# Antibody substitutions against a transcriptional regulator

An arginine on a loop is the most distinctive residue of this site on the target, a transcriptional regulator. A glutamate and a pair of glycines precede it, and nearby strands carry aromatic side chains.

Target sequence, possibly a single domain: MTEKSYAEMTEQELREEIARLKEKARKAEQLGIVNEYAVYERKATMAAAYLIDPGTIVKGELYRIDGAPGEFFKVEYLKGRFAWGYRLGGERFEEALPISILLPMKAGK

Starting antibody Fv: VH: QVQLVQSGAEVKKPGASVKVSCKASGYTSINDLMHWVRQAPGQGLEWMGYILPYLGETKYNEKFKGKATMTSDTSASTAYMELSSLRSDDTAVYYCARSEGHSLYFPYWGQGTTVTVSS VL: DIVMTQSPSTLSASVGDRVTITCKASQSISKYLAWYQQKPGKAPKLLISDASKLQSGVPSRFSGSGSGTEFTLTISSLQPDDFATYFCQQDKYPPLTFGQGTKLEIK

Predicted starting complex, target first:
Amino acid sequence: MTEKSYAEMTEQELREEIARLKEKARKAEQLGIVNEYAVYERKATMAAAYLIDPGTIVKGELYRIDGAPGEFFKVEYLKGRFAWGYRLGGERFEEALPISILLPMKAGK
Amino acid sequence: QVQLVQSGAEVKKPGASVKVSCKASGYTSINDLMHWVRQAPGQGLEWMGYILPYLGETKYNEKFKGKATMTSDTSASTAYMELSSLRSDDTAVYYCARSEGHSLYFPYWGQGTTVTVSS
Amino acid sequence: DIVMTQSPSTLSASVGDRVTITCKASQSISKYLAWYQQKPGKAPKLLISDASKLQSGVPSRFSGSGSGTEFTLTISSLQPDDFATYFCQQDKYPPLTFGQGTKLEIK
């Protein structure tokens, strides 16, 4: 058996894969290998999106974006493990973000 | 619908500061932005930036960073814009304006607040 | 920053005339252009959004067209109430920018 897709992994398999990818990203960062760092981080983000029930992401709600402080994303609709929408107050451009980088607004607000 | 009512005209000396208010009434979404737009005498319109009143989060036109400070008081449904270290070329009408959702055009405007800076 | 350039700066016309105002963007803004009317001492009033979408309560003699970098506002039969200054505004890219304005005067 070769490689499983993220959709085929159990939660434990996904968590192990994310840990592996993050360790590779940390090593690439230490060595200054910018392109490998970016690849491993993107793969970890995609794997993490499979740990999240898409039903917890609410159409029409604002979310913070992990790694983009001060930016907010308004979800228009979901497609697989991606939320499609817009950055509030930014360029008028529909984009897709992995649901794993959508963070709730302030806790309790 | 939405109505925006601004504070009255101000006359200030150079070096002073001024704080303009903009009170919203009527229904608005909590994620609609409040913008500030400047119009110097006989001139066009300049976008200064926005605030998301619900959270107090701001984005400034780089031209106005350090000059303008935007805040909000959600309990009073009021946004504020403060101008510091006033100079004569800060003389203008200052508008608040509201966009809806993802759009950044302005269906709603305040009546404008004239700020005059003279010695 | 996207520079918005209107032409003409001043336009003289008579009641009943068809007038056209042009707005050019320094780079493509797709259809994300709005038109405003401003009378002396008053706030701007939104006429058109998204290049061609007429706002509620705006007379049908107003129309907008264009995409990319070139846009027009047309008044098909000028009325006395239409003498004002007109601004275009792009809303595709912050910072939001306006044209310098077109003053429409009675001939």

All structures and outcomes here are computed predictions, and none comes from an assay. Binder residues are marked HC (heavy chain) or LC (light chain), and unmarked residues belong to the target. Numbering runs sequentially along each chain, not by an antibody scheme. Each candidate is compared with the parent, the best design so far, and its substitutions carry forward only if it ranks higher.

## Candidate 1

HC Asn31 in CDR-H1 rests against Leu62, while LC Lys92 in CDR-L3 forms a salt bridge with Glu91 and hydrogen-bonds to the Arg92 backbone. True or false: HC Asn31Tyr + LC Lys92Arg weakens binding?

Prediction: False; modelled binding barely shifts. The tyrosine keeps the Leu62 contact and adds a hydrogen bond to Glu61, but the arginine retains only the backbone pairing with Arg92. Gain and loss may cancel.

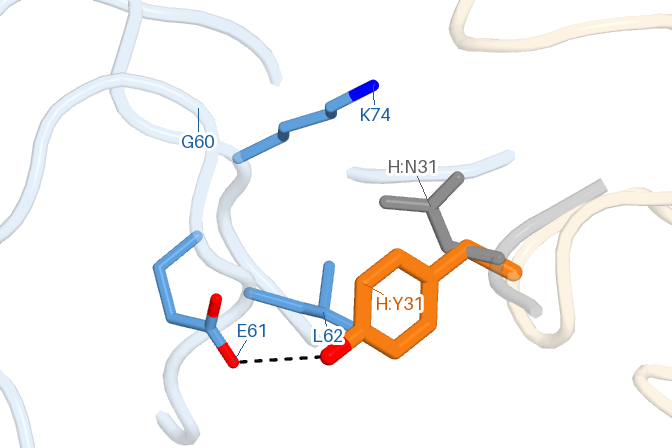
HC Asn31Tyr, old side chain gray and new orange, with target Glu61, Leu62 and Lys74 in blue. Here and below, any dashes link polar atoms that lie close in one sampled model; the discussion ignores those that don't recur across predictions.

## Candidate 2

HC Tyr50 in CDR-H2 lies against Gly89, and LC Asp50 in CDR-L2 forms a salt bridge with Arg92. Would HC Tyr50Val + LC Asp50Met bind better or worse than the parent?

Prediction: Worse, with no reliable placement on the target. Losing an aromatic surface and a charge partner together probably loosens the hold on the target loop.

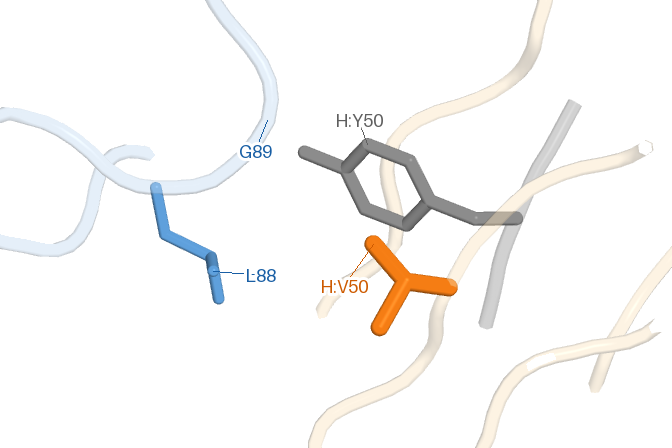
HC Tyr50Val with target Leu88 and Gly89.

## Candidate 3

LC Lys92 pairs with the charge of Glu91, which LC Tyr93 also touches. After LC Lys92Glu + LC Tyr93Lys, does the binder attach better?

Prediction: No, it is expected to attach less well, and its contacts are uncertain. The new glutamate may repel Glu91, though neither substitution is tested alone.

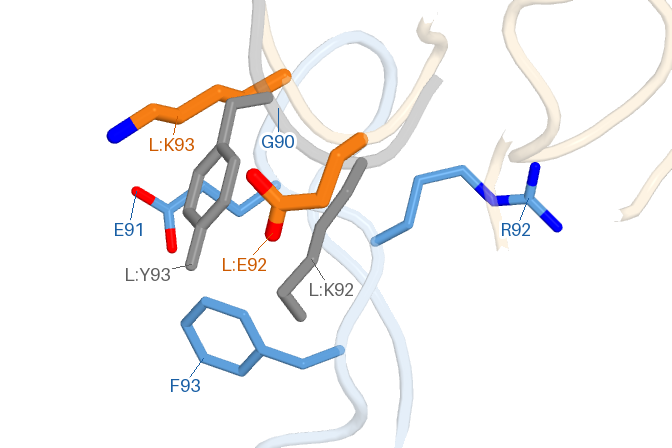
LC Lys92Glu + LC Tyr93Lys with target Glu91 and Arg92.

## Candidate 4

HC Glu57 in CDR-H2 leans on Phe72, and HC Gly101 in CDR-H3 grazes Leu88. How does HC Glu57Asp + HC Gly101Phe compare with the parent in affinity?

Prediction: Its computed affinity falls short, and no dependable complex emerges. The shorter aspartate may lose reach, while phenylalanine may crowd the space around the former glycine.

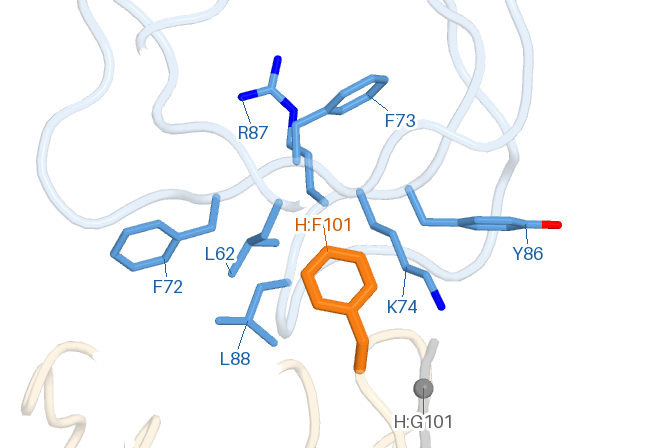
HC Gly101Phe with target Phe72, Lys74, Tyr86 and Leu88.

## Candidate 5

HC Leu33 in CDR-H1 contacts Leu88, and LC Asp91 in CDR-L3 makes a salt bridge with Arg92. Does HC Leu33Val + LC Asp91Lys outperform the parent?

Prediction: No, it underperforms in the model, without a clear binding position. Lysine likely turns attraction to Arg92 into repulsion, and valine offers less hydrophobic reach.

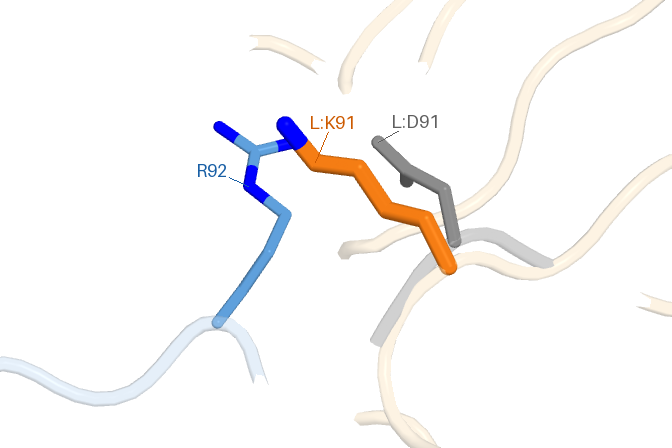
LC Asp91Lys, overlaid on the parent's pose, with target Arg92.

## Candidate 6

HC Glu57 touches Phe72, and LC Pro94 in CDR-L3 sits against Gly90. Is HC Glu57Tyr + LC Pro94Glu harmful or helpful?

Prediction: Harmful, apparently, and the new contacts cannot be assigned. Proline restricts the backbone, so replacing it may unsettle CDR-L3, though the tyrosine could also contribute.

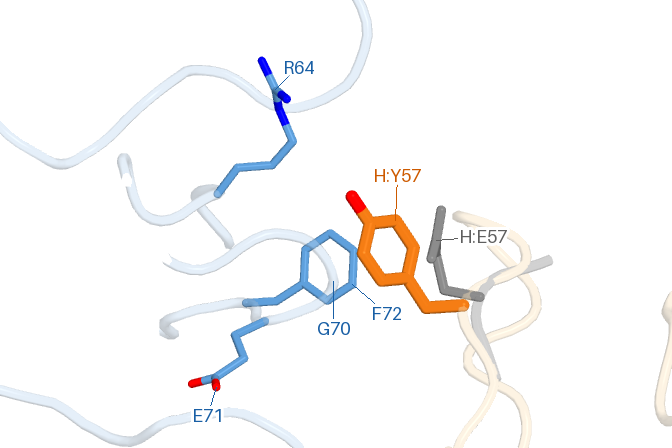
HC Glu57Tyr, overlaid on the parent's pose, with target Arg64, Gly70 and Phe72.

## Candidate 7

HC Asn31 contacts Leu62, and LC Tyr93 lies along Glu91. True or false: HC Asn31Asp + LC Tyr93Lys makes a weaker binder?

Prediction: False; predicted binding strengthens, and this becomes the parent. The aspartate forms a salt bridge with Lys74 and touches Leu88, while the lysine stays against Glu91. Elsewhere, HC Tyr50 gains a hydrogen bond to the Gly89 backbone and HC Leu33 eases off Leu88.

Better charge matching is a plausible reason. Since LC Lys93 is acceptable here, LC Lys92Glu looks the likelier problem in candidate 3.

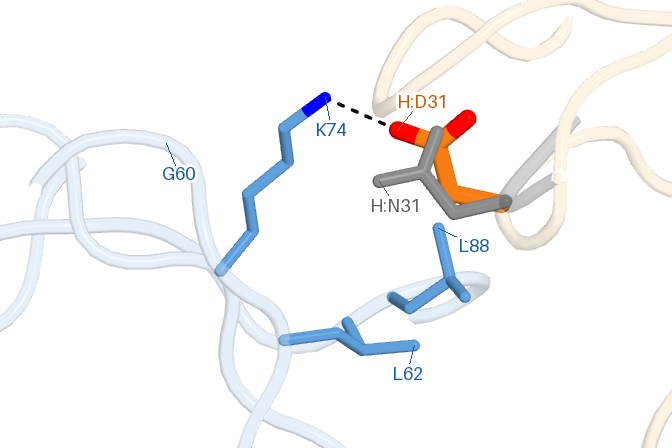
HC Asn31Asp with target Leu62, Lys74 and Leu88.

## Candidate 8

HC Ser29 in CDR-H1 makes no lasting target contact, while HC Leu52 in CDR-H2 meets Phe72 and Leu88. Would HC Ser29Phe + HC Leu52Phe bind better or worse?

Prediction: Worse than the parent, as modelled. HC Phe52 additionally reaches Leu62, HC Phe29 stays off the target, and HC Leu33 replaces HC Asp31 against Leu88. These contacts do not explain the decline.

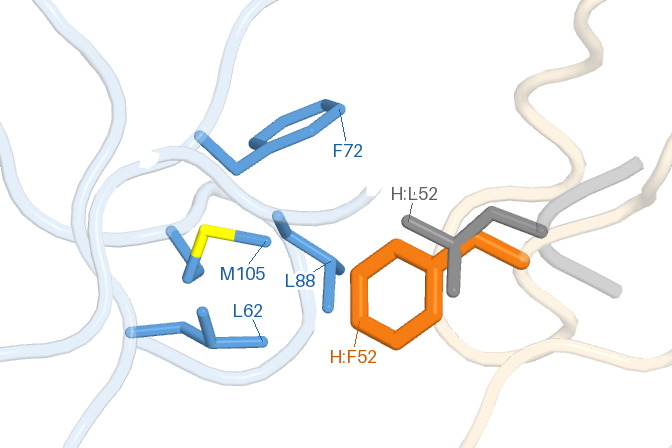
HC Leu52Phe with target Leu62, Phe72 and Leu88.

## Candidate 9

HC Leu33 now only brushes Leu88 and Gly89, and LC Tyr32 in CDR-L1 lies against Arg92. After HC Leu33Tyr + LC Tyr32Gly, does the binder attach better?

Prediction: No, it is expected to attach far less well, with no trustworthy arrangement. Glycine removes the ring supporting Arg92, and the new tyrosine may crowd the target loop.

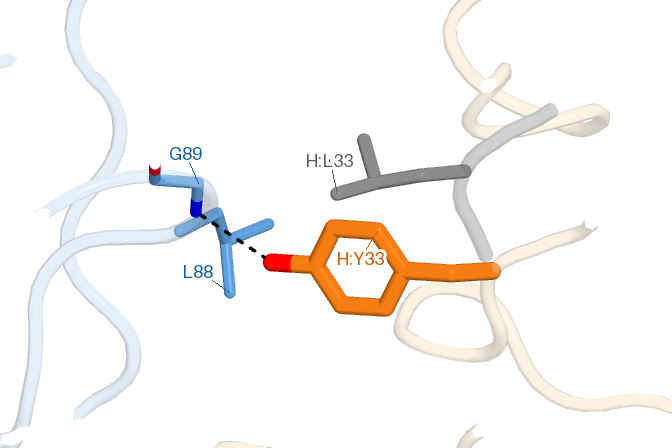
HC Leu33Tyr with target Leu88 and Gly89.

## Candidate 10

HC Tyr50 hydrogen-bonds to the Gly89 backbone, and LC Asp91 pairs with Arg92. How does HC Tyr50His + LC Asp91Ser compare in affinity?

Prediction: It is computed to fall short of the parent. Histidine scarcely reaches Gly89, and serine offers Arg92 a hydrogen bond in place of a salt bridge. LC Lys92 also loses a hydrogen bond to the Arg92 backbone. The smaller side chains seem only partial replacements.

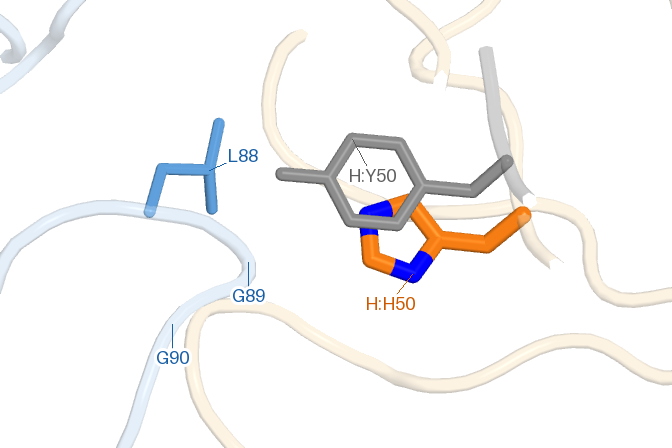
HC Tyr50His with target Leu88, Gly89 and Gly90.

## Candidate 11

LC Lys92 engages Glu91 and the Arg92 backbone, while LC Pro94 touches Gly90. Does LC Lys92Arg + LC Pro94Asp outperform the parent?

Prediction: No, it underperforms by a wide margin, and the model finds no convincing fit. The arginine appears tolerable in candidate 1, so suspicion falls on exchanging proline for an acid near Glu91.

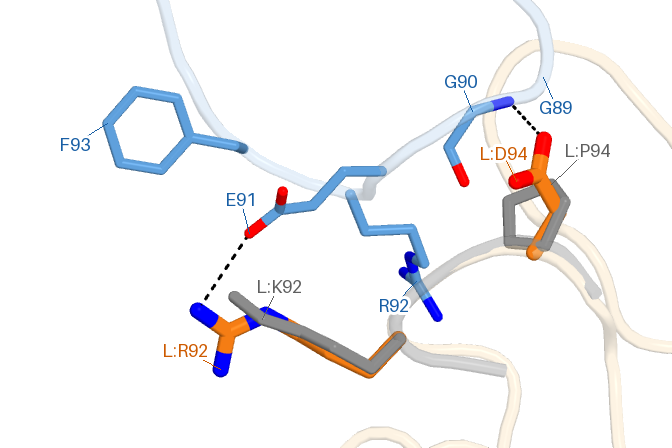
LC Lys92Arg + LC Pro94Asp with target Gly90, Glu91 and Arg92.

## Candidate 12

LC Tyr32 and LC Asp91 both contact Arg92. Is LC Tyr32Ser + LC Asp91Asn harmful or helpful?

Prediction: Very harmful, apparently, leaving the complex poorly defined. Arginine commonly favors an aromatic face and a nearby carboxylate, and removing both probably dismantles much of its pocket.

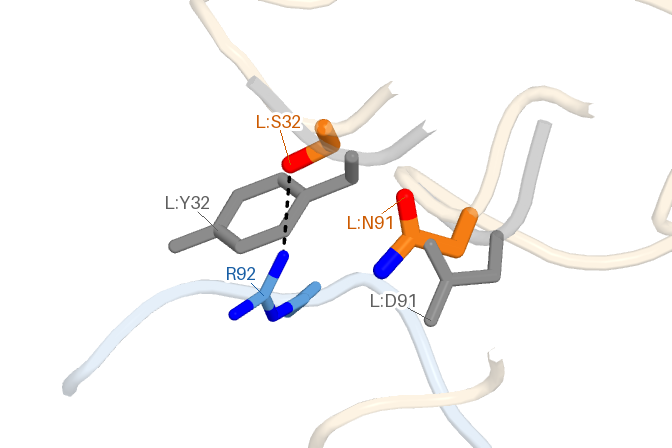
LC Tyr32Ser + LC Asp91Asn with target Arg92.

## Candidate 13

LC Asp91 balances the charge of Arg92, and LC Pro94 meets Gly90. True or false: LC Asp91Glu + LC Pro94Asp weakens binding?

Prediction: True; predicted binding is far weaker, with no reliable contacts to inspect. Glutamate preserves the charge, although its length may fit poorly. The large drop shared with candidate 11 points toward LC Pro94Asp without isolating it.

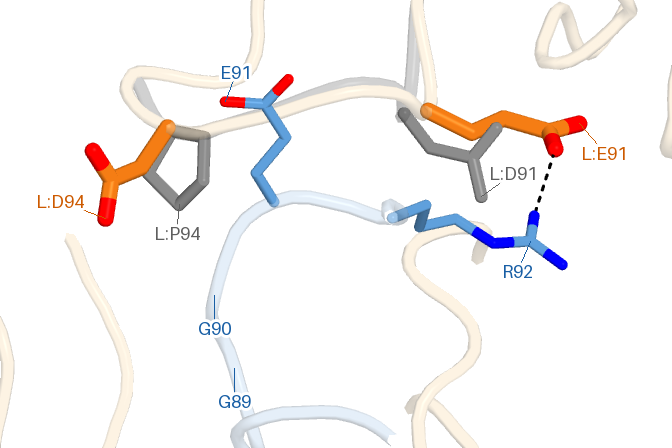
LC Asp91Glu + LC Pro94Asp with target Gly90, Glu91 and Arg92.

## Candidate 14

HC Leu52 contacts Phe72 and Leu88, and HC His102 in CDR-H3 rests on Tyr86. Would HC Leu52Phe + HC His102Val bind better or worse?

Prediction: Neither; modelled binding is about the same, so the parent stays. Phenylalanine adds Leu62 to the old contacts, and valine adds Lys74. Extra contacts alone evidently do not guarantee a higher ranking.

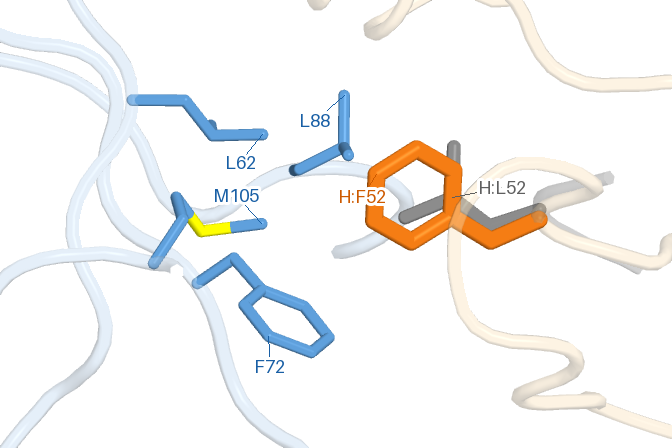
HC Leu52Phe with target Leu62, Phe72, Leu88 and Met105.

## Candidate 15

HC Leu52 touches Phe72 and Leu88, while its CDR-H2 neighbor HC Leu55 touches Phe72 and Met105. After HC Leu52Phe + HC Leu55Ala, does the binder attach better?

Prediction: Yes, it is expected to attach better, and both substitutions carry forward. Phenylalanine spans Leu62, Phe72 and Leu88, and alanine keeps the Phe72 contact. HC Tyr54 now meets Met105, and HC Leu33 returns to Leu88.

The same phenylalanine accompanies no gain in candidates 8 and 14, so its partner seems to matter. A smaller neighbor may let the ring settle onto this hydrophobic patch.

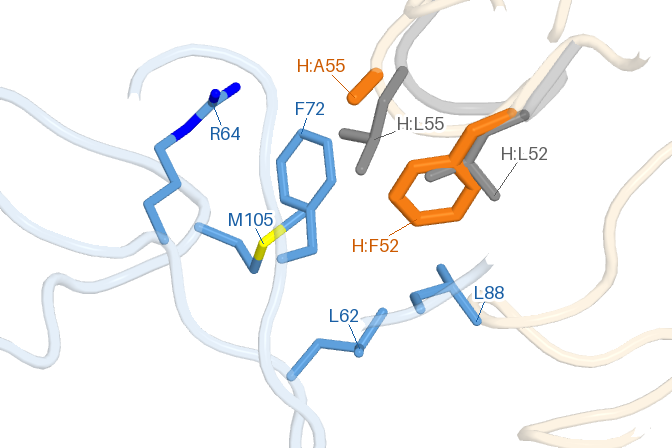
HC Leu52Phe + HC Leu55Ala with target Leu62, Phe72, Leu88 and Met105.

## Candidate 16

HC Gly101 lightly meets Leu88, and LC Pro94 lies against Gly90. How does HC Gly101Ala + LC Pro94Lys compare in affinity?

Prediction: Its computed affinity falls short. Alanine contacts Leu88, and both new residues hydrogen-bond to the Gly89 backbone. However, HC Tyr50 loses its hydrogen bond there, and HC Ser103 loses its bond to Arg92. The new interactions may come at the cost of a better loop arrangement.

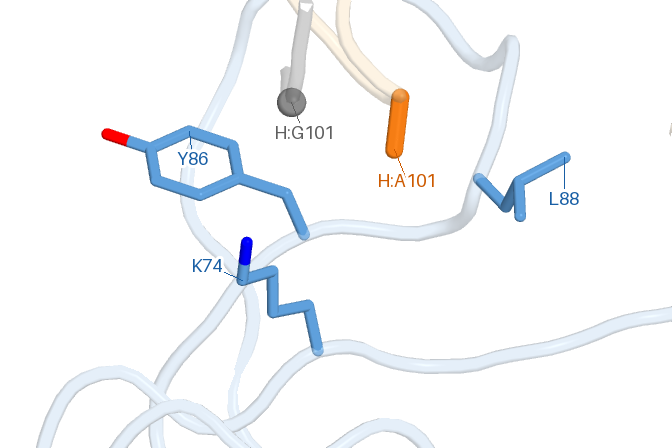
HC Gly101Ala with target Lys74, Tyr86 and Leu88.

## Candidate 17

HC Glu57 rests against Gly70 and Phe72, and LC Tyr32 flanks Arg92. Does HC Glu57Phe + LC Tyr32Glu outperform the parent?

Prediction: No, it underperforms in the model. Phenylalanine keeps the same contacts and glutamate adds a salt bridge to Arg92, but the HC Ser103 hydrogen bond disappears. With acidic partners already present, Arg92 may benefit more from a ring than from another charge.

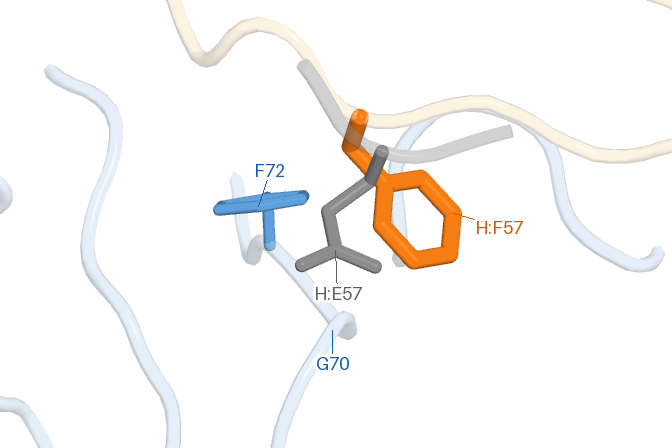
HC Glu57Phe with target Gly70 and Phe72.

## Candidate 18

HC Met34 in CDR-H1 has no persistent target contact, and HC His102 touches Tyr86. Is HC Met34Asp + HC His102Val harmful or helpful?

Prediction: Helpful, apparently, and both substitutions are kept. Valine lies against Lys74 and Tyr86, while HC Asp34 stays off the target. HC Asp31 no longer presses against Lys74 but keeps its salt bridge. Valine may suit the tyrosine ring and the lysine's hydrocarbon stem, yet it makes the same contacts in candidate 14 without a gain, so the cause remains open.

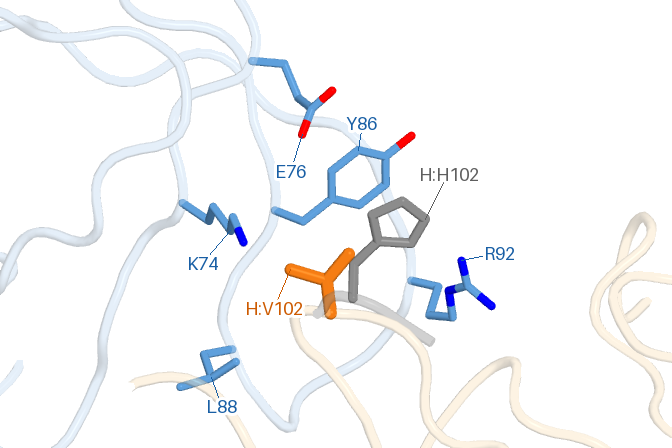
HC His102Val with target Lys74, Tyr86 and Leu88.

## The resulting design

Candidate 18 is the overall best, carrying HC Asn31Asp + HC Met34Asp + HC Leu52Phe + HC Leu55Ala + HC His102Val + LC Tyr93Lys. Its predicted binding ranks far above that of the start, and its interface is modelled with moderate confidence.

Final sequence: VH: QVQLVQSGAEVKKPGASVKVSCKASGYTSIDDLDHWVRQAPGQGLEWMGYIFPYAGETKYNEKFKGKATMTSDTSASTAYMELSSLRSDDTAVYYCARSEGVSLYFPYWGQGTTVTVSS VL: DIVMTQSPSTLSASVGDRVTITCKASQSISKYLAWYQQKPGKAPKLLISDASKLQSGVPSRFSGSGSGTEFTLTISSLQPDDFATYFCQQDKKPPLTFGQGTKLEIK

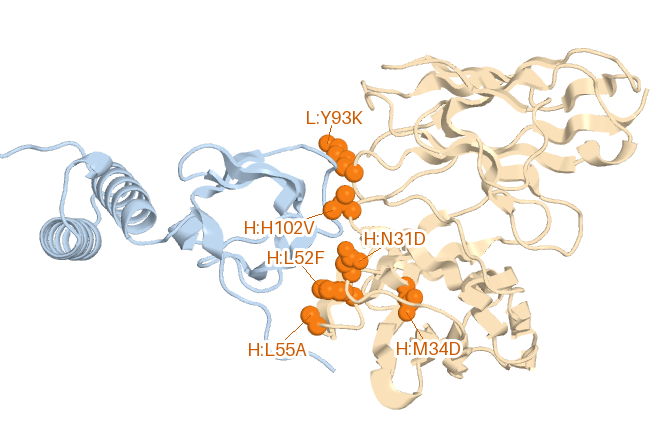
The whole final complex, target pale blue and binder pale orange, with side chains that differ from the start as orange spheres.

## What this target wants

Around Arg92, the predictions favor acids at LC 50 and LC 91, a tyrosine at LC 32 and a hydrogen bond from HC Ser103. Neighboring Glu91 suits lysines at LC 92 and LC 93. The loop's glycines expose backbone that HC Tyr50 and LC Pro94 cover.

Across the strands and adjoining Leu88, the favored arrangement is an acid at HC 31 facing Lys74, leucine at HC 33, an aromatic at HC 52 paired with a small residue at HC 55, and valine or histidine at HC 102 against Tyr86.

The predictions disfavor placing like charges beside Glu91 or Arg92, removing the tyrosines that flank the target loop, enlarging HC Gly101, and replacing LC Pro94 or HC Glu57. Because every candidate changes a pair of residues, these single-position preferences remain inferences.